A histidine at the end of a helix supplies the only aromatic ring in this binding site, a surface of mostly helical residues mixing small hydrocarbon side chains with amides and acids. The target is an aminotransferase class I/II-fold pyridoxal phosphate-dependent enzyme from Pseudomonadota, possibly just one domain of it, and the binder is an antibody Fv.

Target sequence: MIATRTTLSQQLTALGFEVLPSAANFIFVRHPAHDAASLAAELRAHSIIVRHFRQPRIEQYLRISIGSDAECAALVQVLTERVGA

Starting design: VH: EVKLVESGGGLGQPGGSLRLSCATSGFTFSRYQMNWARQPPGKALEWLGFIQSVGPIVTTEYSASVKGRFTISRDNSQGILYLQMNTLRAEDSATYYCARNKLLRIDYWGQGTSVTVSS VL: DVLMTQTPLSLPVSLGDQASISCRFSQSLLSSYGISYLEWYLQKSGQSPKLLIYKVSNRASGVPDRFSGSGSGTDFTLKISRVEAEDLGVYYCFQNLGYPRTFGGGTKLEIK

A model of the two together, with the target as the first chain:
């Protein structure tokens, strides 16, 4: 869990996400160049569920629950294709 | 069109080493997880491991049968996947395949390269 | 450790028959998202494997609708509603949820 969370956070940071510190089994992330609702929809199209809050102060954040290493790798793959250079 | 072409197979000695290569084209290699699998003659497919890179972050996983003996690496600038096979054993004799993983599925396989480890 | 059993090992058929192949696990195959990452591959003689089905029931691009996947939890099935000559070969189930990822032992679909 901790190693998986750390690796996922490093990968998302490498993709340009801002990753909030977390000790829980989830992380909060945002990307300054990509709309959170659009990212959530892309992930859902690949059967990957993240939480998007619609409140104004936090509407560009996604909450990502930490799954298995394979699930995190799949999530990262979708995001790499969507936001990667 | 996606192409994966393995090379570097051949005859190995027990305790020796071989390095397999998988030349790729037709896709942005650096964005994809890549796998190695093998198939001994007349037997079932066996997954060996994968590699994923995201910028400087590289992650790998291995099956128990090869962990500690085989190393997967990649050259993203040249689009080449590698399998370094050390401490070879007779049971490593197989056709070795590289494969592209898109999300949680393997969608393209190479044609394979044969490795024979003789005693 | 999750045991994975594919049956039958050999499945003789006549062309036009329905075929059914089973893949079973000793523990439930569910992700944290409630998804089973179970795939089916066909390897024809002398060829590399080709993806047929992913996430239990989704056909890969170009795969005919006579192929269908179903199941949940511990039991999964690949069905071919009307076997054609091009369907002959060895079928593998593949679990893609955890590490190590694993293939089933294979099912050879062959003419009686």
């Amino acid at each position: 869990m901790i190693a998986t969370r750390t690796t996922l956070s490093q990968q998302l940071t490498a993709l340009g996400f801002e990753v909030l510190p977390s000790a829980a089994n989830f992380i909060f992330v945002r990307h300054p160049a990509h709309d959170a609702a659009s990212l959530a929809a892309e992930l859902r199209a690949h059967s990957i569920i993240v939480r998007h809050f619609r409140q104004p102060r936090i509407e560009q954040y996604l909450r990502i629950s930490i799954g298995s290493d394979a699930e995190c790798a799949a999530l990262v793959q979708v995001l790499t294709e969507r936001v990667g250079a | 069109e996606v192409k994966l072409v393995e090379s570097g197979g051949g005859l190995g000695q027990p305790g020796g080493s071989l390095r397999l290569s998988c030349a790729t084209s037709g896709f942005t290699f650096s964005r994809y997880q890549m796998n190695w699998a093998r198939q001994p003659p007349g037997k079932a497919l066996e997954w060996l491991g994968f590699i994923q890179s995201v910028g400087p972050i590289v992650t790998t996983e291995y099956s128990a049968s090869v962990k500690g003996r085989f190393t997967i690496s990649r050259d993203n600038s040249q689009g080449i996947l590698y399998l370094q096979m050390n401490t070879l054993r007779a049971e490593d004799s197989a056709t070795y395949y590289c494969a592209r993983n898109k999300l949680l599925r393997i969608d393209y396989w190479g044609q394979g390269t044969s490795v024979t480890v003789s005693s | 450790d999750v045991l994975m059993t594919q049956t039958p090992l050999s499945l003789p058929v006549s062309l036009g028959d329905q075929a059914s192949i089973s893949c079973r696990f000793s523990q439930s195959l569910l992700s944290s998202y409630g998804i089973s990452y179970l795939e089916w591959y066909l390897q024809k003689s002398g060829q590399s494997p080709k993806l047929l089905i992913y996430k239990v029931s989704n056909r890969a691009s170009g795969v005919p609708d006579r192929f269908s996947g179903s199941g949940s939890g511990t039991d999964f099935t690949l069905k071919i509603s009307r076997v054609e000559a091009e369907d002959l070969g060895v079928y593998y189930c593949f679990q893609n949820l955890g590490y190590p990822r694993t293939f089933g032992g294979g099912t050879k679909l062959e003419i009686k």

All structures and effects on binding here come from a prediction model, so they are presumably reasonable guesses, not measurements. Binder residues are marked HC (heavy chain) or LC (light chain), and unmarked residues are the target's. Numbering is sequential along each chain and follows no antibody scheme. Each trial is compared with the working design, the best so far, which is initially the starting design.

## Trial 1

Problem: What do LC L97Y and LC Y99F, both in CDR-L3, do to the interface?

Solution: The pair is predicted to be tolerated, with no clear gain, and is not kept. LC Tyr97 lies against Glu71 as the leucine does and adds a hydrogen bond to it. LC Phe99, lacking the hydroxyl, keeps Ala70 but trades Asp69 for Ala73. An extra hydrogen bond need not improve a design.

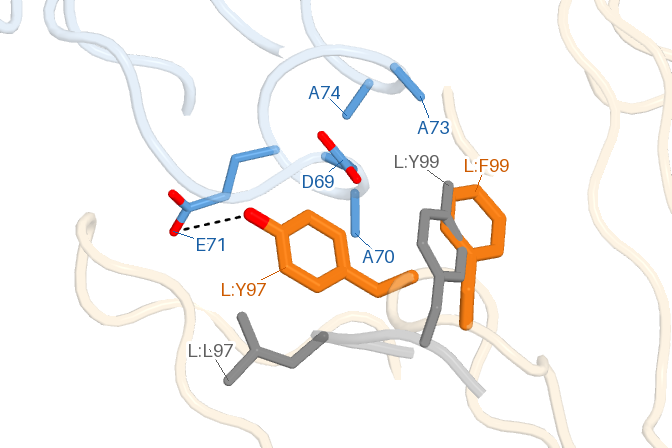
LC L97Y and LC Y99F near Asp69, Ala70, Glu71 and Ala73, with old side chains gray, new ones orange and target residues blue. Only one of the repeated predictions is pictured each time, with dashes for its possible hydrogen bonds; the text counts only contacts that most of the models share.

## Trial 2

Problem: How does the design fare with HC V54T in CDR-H2 and LC L97E?

Solution: Predicted affinity decreases sharply. The variant cannot be placed reliably, so its contacts are unknown. Threonine brings a hydroxyl to where HC Val54 meets Gln11 and Leu15, and LC Glu97 would put an acid beside Glu71. Either could plausibly be costly.

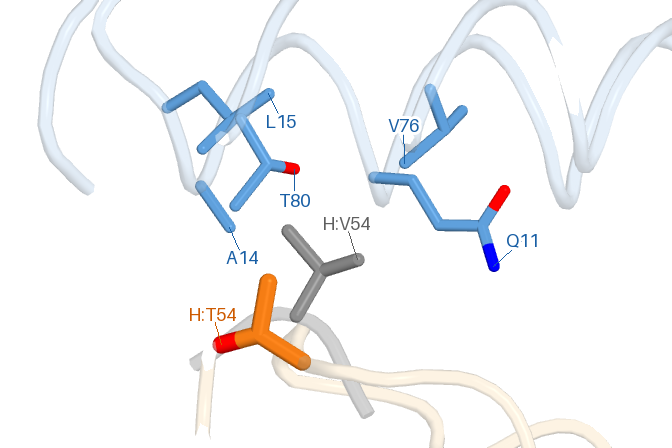
HC V54T with Gln11, Ala14, Leu15 and Val76.

## Trial 3

Problem: What follows from HC Q52I in CDR-H2 together with LC L97G?

Solution: The modelled interface deteriorates greatly. HC Gln52 hydrogen-bonds to the Ala73 backbone, which an isoleucine side chain cannot do, and HC Ile52 only grazes Gln77. LC Gly97 gives up Glu71 and scarcely reaches Ala70. The backbone hydrogen bond from HC Gln33 to Gln77 also disappears, so the cost is probably spread over several places.

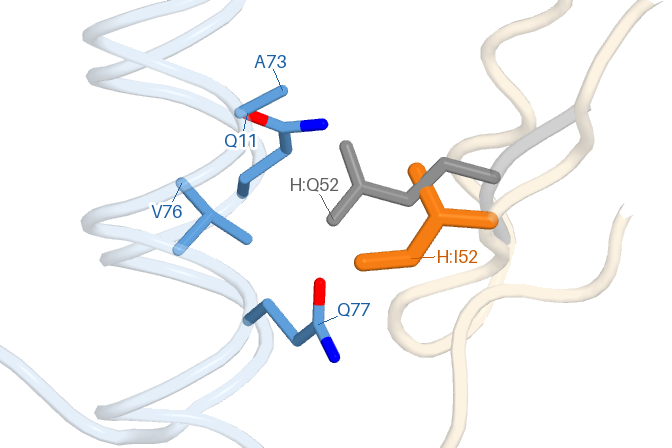
HC Q52I with Ala73, Val76 and Gln77.

## Trial 4

Problem: What is the effect of HC N101L in CDR-H3 and LC Y33F in CDR-L1?

Solution: Predicted affinity increases, and both mutations enter the working design. HC Asn101 has no steady partner, whereas the leucine rests against Gln77. Without its hydroxyl, the ring at LC 33 shifts from Ile48 and Glu71 to Ile48 and Ile49, a fitting nonpolar setting. LC Tyr37 and LC Lys55 gain hydrogen bonds to the backbones of His46 and Ala45, respectively, though HC Arg31 loses Thr80. Neither mutation can claim the gain alone.

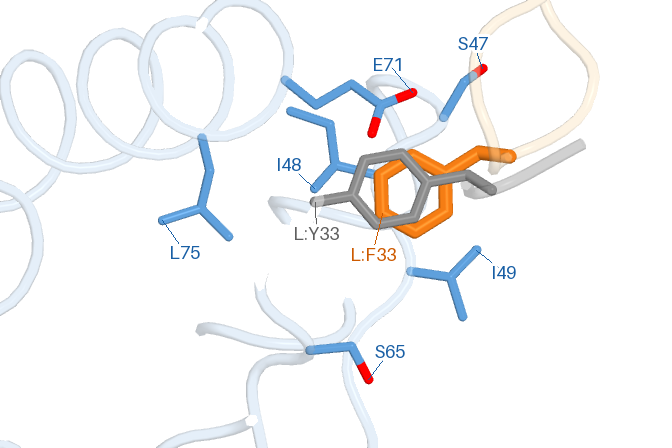
LC Y33F with Ser47, Ile48, Ile49 and Glu71.

## Trial 5

Problem: How do the CDR-H3 neighbours HC L103I and HC L104S affect binding?

Solution: The variant is expected to be a weaker binder. HC Ile103 keeps His46 and adds Gln77 and Val78, while its backbone hydrogen bond moves from Glu81 to Gln77. HC Leu104 covers Ala74 and Val78, but the small, polar serine hardly reaches Ala74, probably leaving nonpolar surface unfilled. The light chain's bonds to the Ala45 and His46 backbones are lost too.

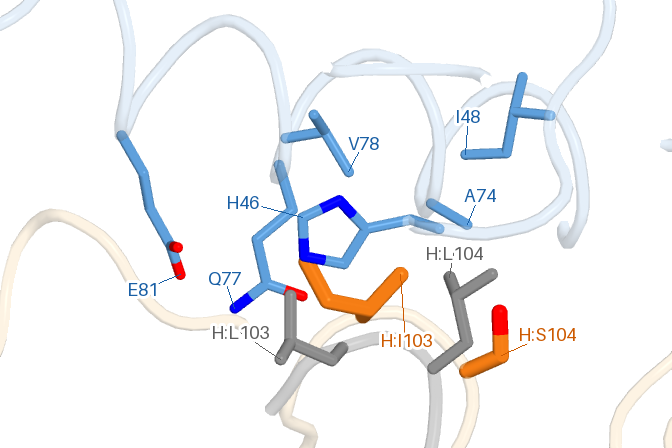
HC L103I and HC L104S near His46, Ala74, Val78 and Glu81, with the old binder laid onto the new pose.

## Trial 6

Problem: What happens with HC Y32F in CDR-H1 and HC V54W?

Solution: This pair is predicted to be severely damaging, and no dependable binding pose emerges. Tryptophan may be too large for the spot HC Val54 occupies by Gln11 and Leu15. HC Tyr32, which lies against Glu81, also loses its hydroxyl, so the cause remains uncertain.

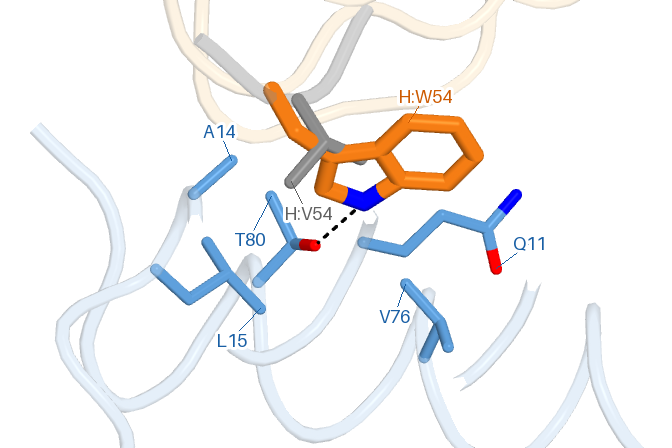
HC V54W with Gln11, Leu15, Val76 and Thr80.

## Trial 7

Problem: How does CDR-L1 respond to LC S32Y and LC F33V?

Solution: The modelled interface deteriorates. LC Ser32 hydrogen-bonds to Glu71 through both backbone and side chain. Tyrosine keeps the backbone bond but otherwise just leans on Gly67 and Glu71. LC Val33 only brushes Ser47 and Ile49, and seems too short to replace a ring lying across Ile48 and Ile49.

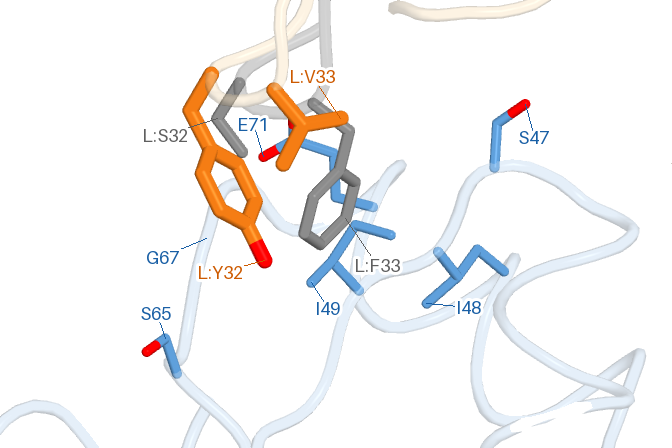
LC S32Y and LC F33V with Ile48, Ile49, Gly67 and Glu71.

## Trial 8

Problem: What comes of HC V54N combined with LC Y37H in CDR-L1?

Solution: Predicted affinity decreases steeply, and the binder shifts on the target. HC Asn54 makes a backbone hydrogen bond to Gln11 but loses the valine's packing with Gln11 and Leu15. LC His37 bonds to Glu71 in place of the His46 backbone. HC Arg31 lets go of Gly84, and HC Tyr32 of Glu81. The new polar contacts apparently cannot make up for the original fit.

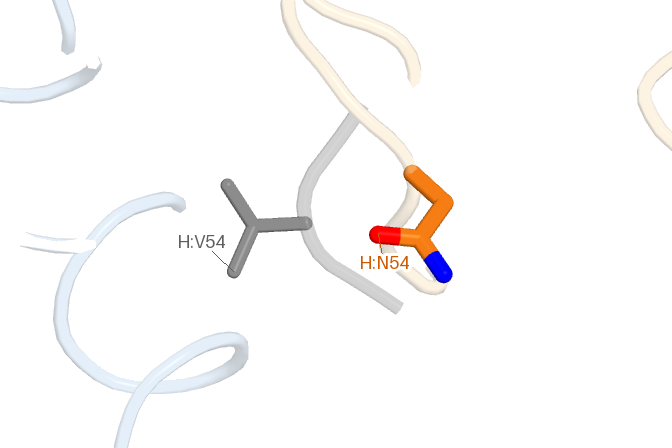
HC V54N, with the old binder laid onto the new pose and no target residue near enough to be drawn.

## Trial 9

Problem: What do the charged substitutions HC Y32K and HC S53D achieve?

Solution: Together they are predicted to be damaging. HC Lys32 touches Glu81, as the tyrosine does, but forms no salt bridge. In CDR-H2, HC Ser53 skims Thr80, while the aspartate finds no steady partner. The light chain's bonds to the Ala45 and His46 backbones also go. The two charges seem to bring nothing in return.

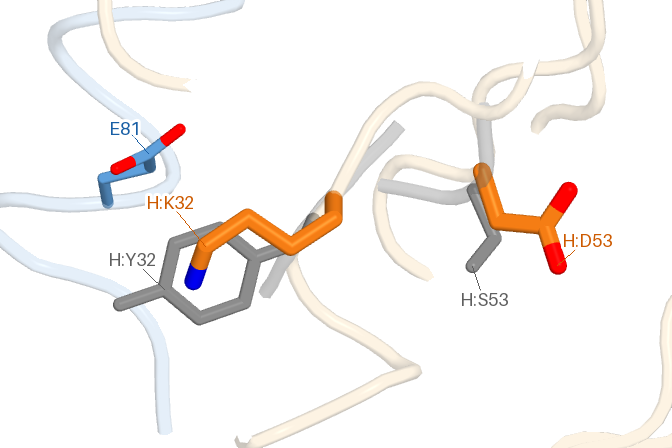
HC Y32K and HC S53D, with Glu81.

## Trial 10

Problem: How does the design do with HC R31M in CDR-H1 and HC L104M?

Solution: A weaker binder is expected. HC Arg31 hydrogen-bonds to the backbone of Gly84, near the target's C-terminus. Methionine's side chain cannot donate that bond, and the residue instead meets Thr80 and Glu81, with a backbone bond to Gln77. HC Met104 keeps Ala74 but exchanges Val78 for Ile48, so a different nonpolar shape may fit less well.

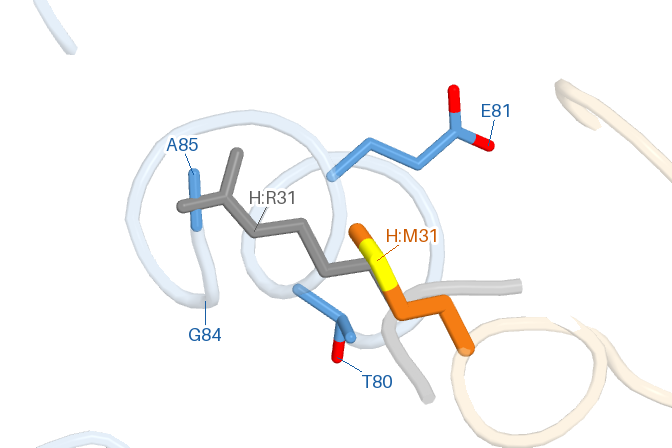
HC R31M with Thr80, Glu81, Gly84 and Ala85.

## Trial 11

Problem: What results from placing isoleucine at two positions, HC V54I and LC L97I?

Solution: Predicted affinity is essentially unchanged, and the working design stays. HC Ile54 preserves the contacts with Gln11 and Leu15 and adds Val76, while LC Ile97 keeps Ala70 but loses Glu71. Unlike the earlier substitutions at HC 54, this one remains branched, nonpolar and fairly small, which may be why it is tolerated.

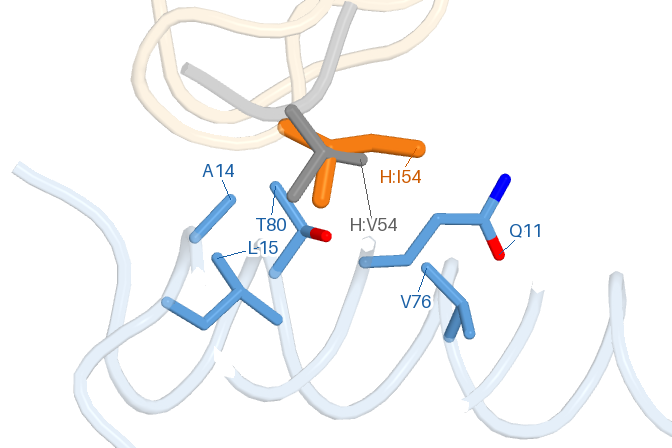
HC V54I with Gln11, Ala14, Leu15 and Val76.

## Trial 12

Problem: What is the effect of HC K102R and HC L103F in CDR-H3?

Solution: The pair is predicted to be advantageous, and both mutations are carried forward. HC Arg102, like the lysine, only just reaches Glu81. HC Phe103 keeps the leucine's contact with His46 and its backbone bond to Glu81. A ring may suit the histidine better, but the contacts do not explain the gain. The light chain's bonds to the Ala45 and His46 backbones vanish here as well, so they appear dispensable.

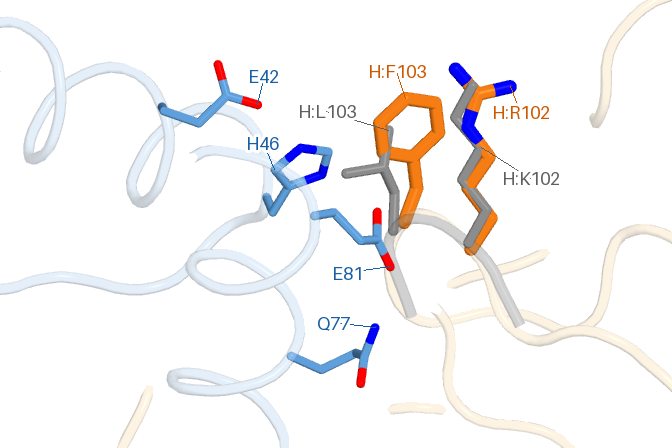
HC K102R and HC L103F with Glu42, His46, Gln77 and Glu81.

## Trial 13

Problem: How do HC Y32R and LC S31T change the picture?

Solution: They are predicted to be neutral and are not adopted. HC Arg32 keeps the tyrosine's contact with Glu81 and adds a salt bridge, and LC Thr31 sits closer against Glu71 than the serine. However, HC Gln52 loses a hydrogen bond to Gln77. That loss, or the cost of stripping water from charged groups, may offset the gains.

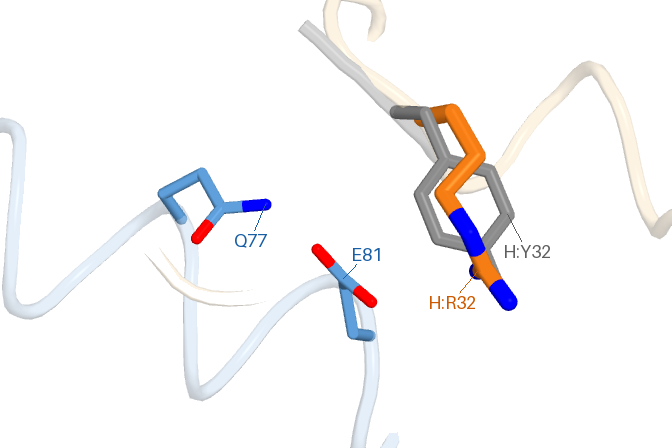
HC Y32R with Gln77 and Glu81.

## Trial 14

Problem: What happens with HC I57E in CDR-H2 and HC L104W?

Solution: A far weaker binder is expected, and the model settles on no trustworthy pose. HC Leu104 nestles among Ile48, Ala74, Gln77 and Val78, where tryptophan probably lacks room. HC Glu57 meanwhile puts a charge where isoleucine lies along Gln10 and Gln11. Either mutation could be responsible.

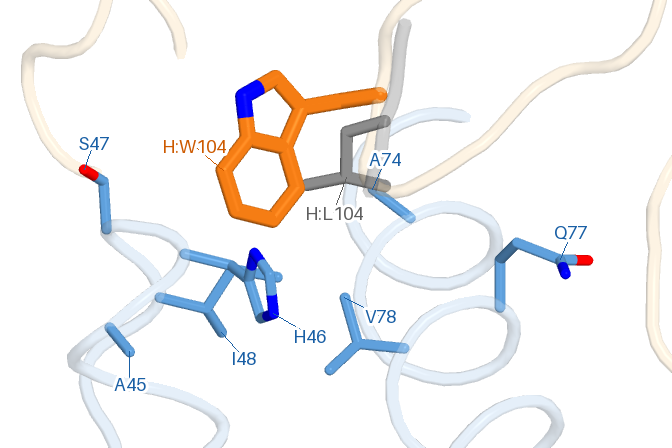
HC L104W near Ile48, Ala74, Gln77 and Val78, with the variant laid onto the earlier design's pose.

## Trial 15

Problem: How does the design fare with HC F103W and LC Y37F?

Solution: The modelled interface improves, and both mutations join the working design. HC Trp103 retains His46 and the backbone bond to Glu81, and its broader ring now also rests on Val78 and Glu81. LC 37 only brushes His46, Ser47 and Ile48, with or without its hydroxyl. The contacts point toward the tryptophan, though it is not tested alone.

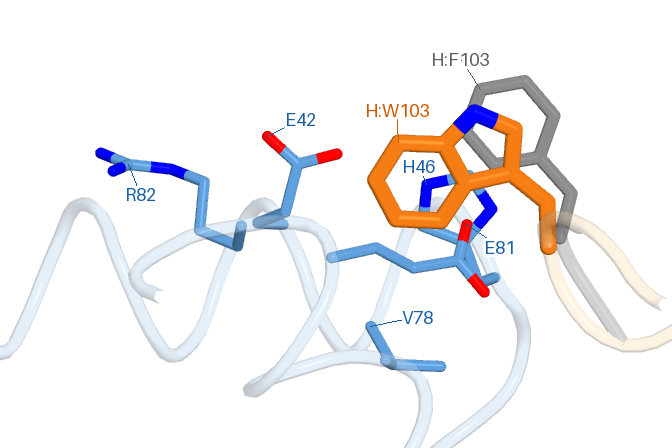
HC F103W with His46, Val78, Glu81 and Arg82.

## Trial 16

Problem: What follows from HC Y32W and LC L97M?

Solution: Predicted affinity decreases greatly. HC Trp32 still meets Glu81, and LC Met97 still meets Ala70 and Glu71, so these contacts do not account for the drop. HC Gln33 loses its backbone hydrogen bond to Gln77, as in trial 3, perhaps because the bulkier ring next door disturbs the loop.

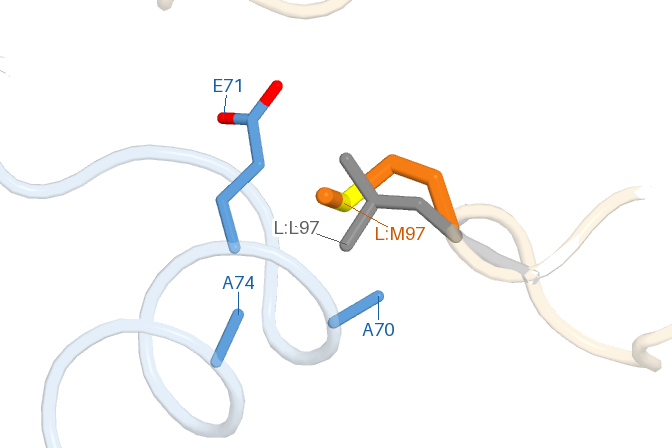
LC L97M with Ala70, Glu71 and Ala74.

## Trial 17

Problem: What is the effect of HC W103L and LC F37Y, which restore two starting residues?

Solution: The reversal is predicted to be damaging and is not kept. HC Leu103 holds His46 and the backbone bond to Glu81 but gives up the packing with Val78 and Glu81, while HC Leu101 picks up Gln77. LC Tyr37 stays as marginal as the phenylalanine. This supports a large ring at HC 103, although again two positions change together.

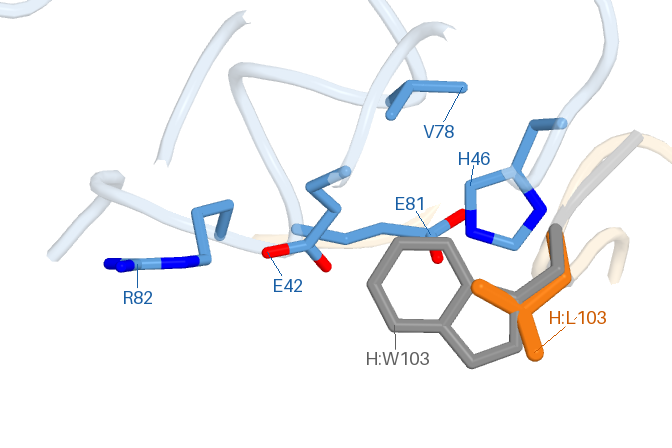
HC W103L with His46, Val78, Glu81 and Arg82.

## What the target wants

The best design is that of trial 15, carrying HC N101L, HC K102R, HC L103W, LC Y33F and LC Y37F. It is expected to be a much stronger binder than the start, and its interface is predicted with confidence.

Final design: VH: EVKLVESGGGLGQPGGSLRLSCATSGFTFSRYQMNWARQPPGKALEWLGFIQSVGPIVTTEYSASVKGRFTISRDNSQGILYLQMNTLRAEDSATYYCARLRWLRIDYWGQGTSVTVSS VL: DVLMTQTPLSLPVSLGDQASISCRFSQSLLSSFGISFLEWYLQKSGQSPKLLIYKVSNRASGVPDRFSGSGSGTDFTLKISRVEAEDLGVYYCFQNLGYPRTFGGGTKLEIK

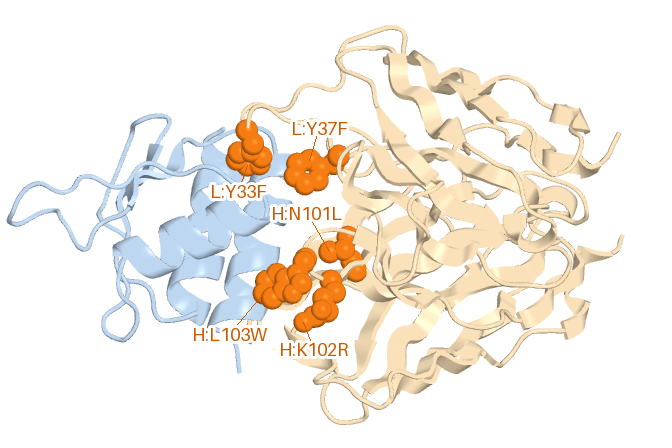
The whole final complex, with the target pale blue, the binder pale orange and side chains that differ from the start as orange spheres.

Mutations come in pairs throughout, so single-position preferences are inferences. The predictions favor a large aromatic at HC 103 against His46, Val78 and Glu81, with leucine at HC 104 among Ile48, Ala74 and Val78. They favor phenylalanine at LC 33 over Ile48 and Ile49, and valine or isoleucine at HC 54 by Gln11 and Leu15. Beside Ala70 and Glu71, LC 97 accommodates leucine, isoleucine or tyrosine, and beside Glu81, HC 32 accommodates tyrosine or arginine.

They also favor keeping the polar anchors: HC Arg31 to the Gly84 backbone, HC Gln52 to the Ala73 backbone and Gln77, the HC Gln33 backbone to Gln77, and LC Ser32 to Glu71. The changes to avoid, by these predictions, are polar or very bulky residues at HC 54 and HC 104, shrinking LC 33 or LC 97 to a small side chain, and new acids at the interface. Close nonpolar fit appears to count for more here than an added hydrogen bond or salt bridge.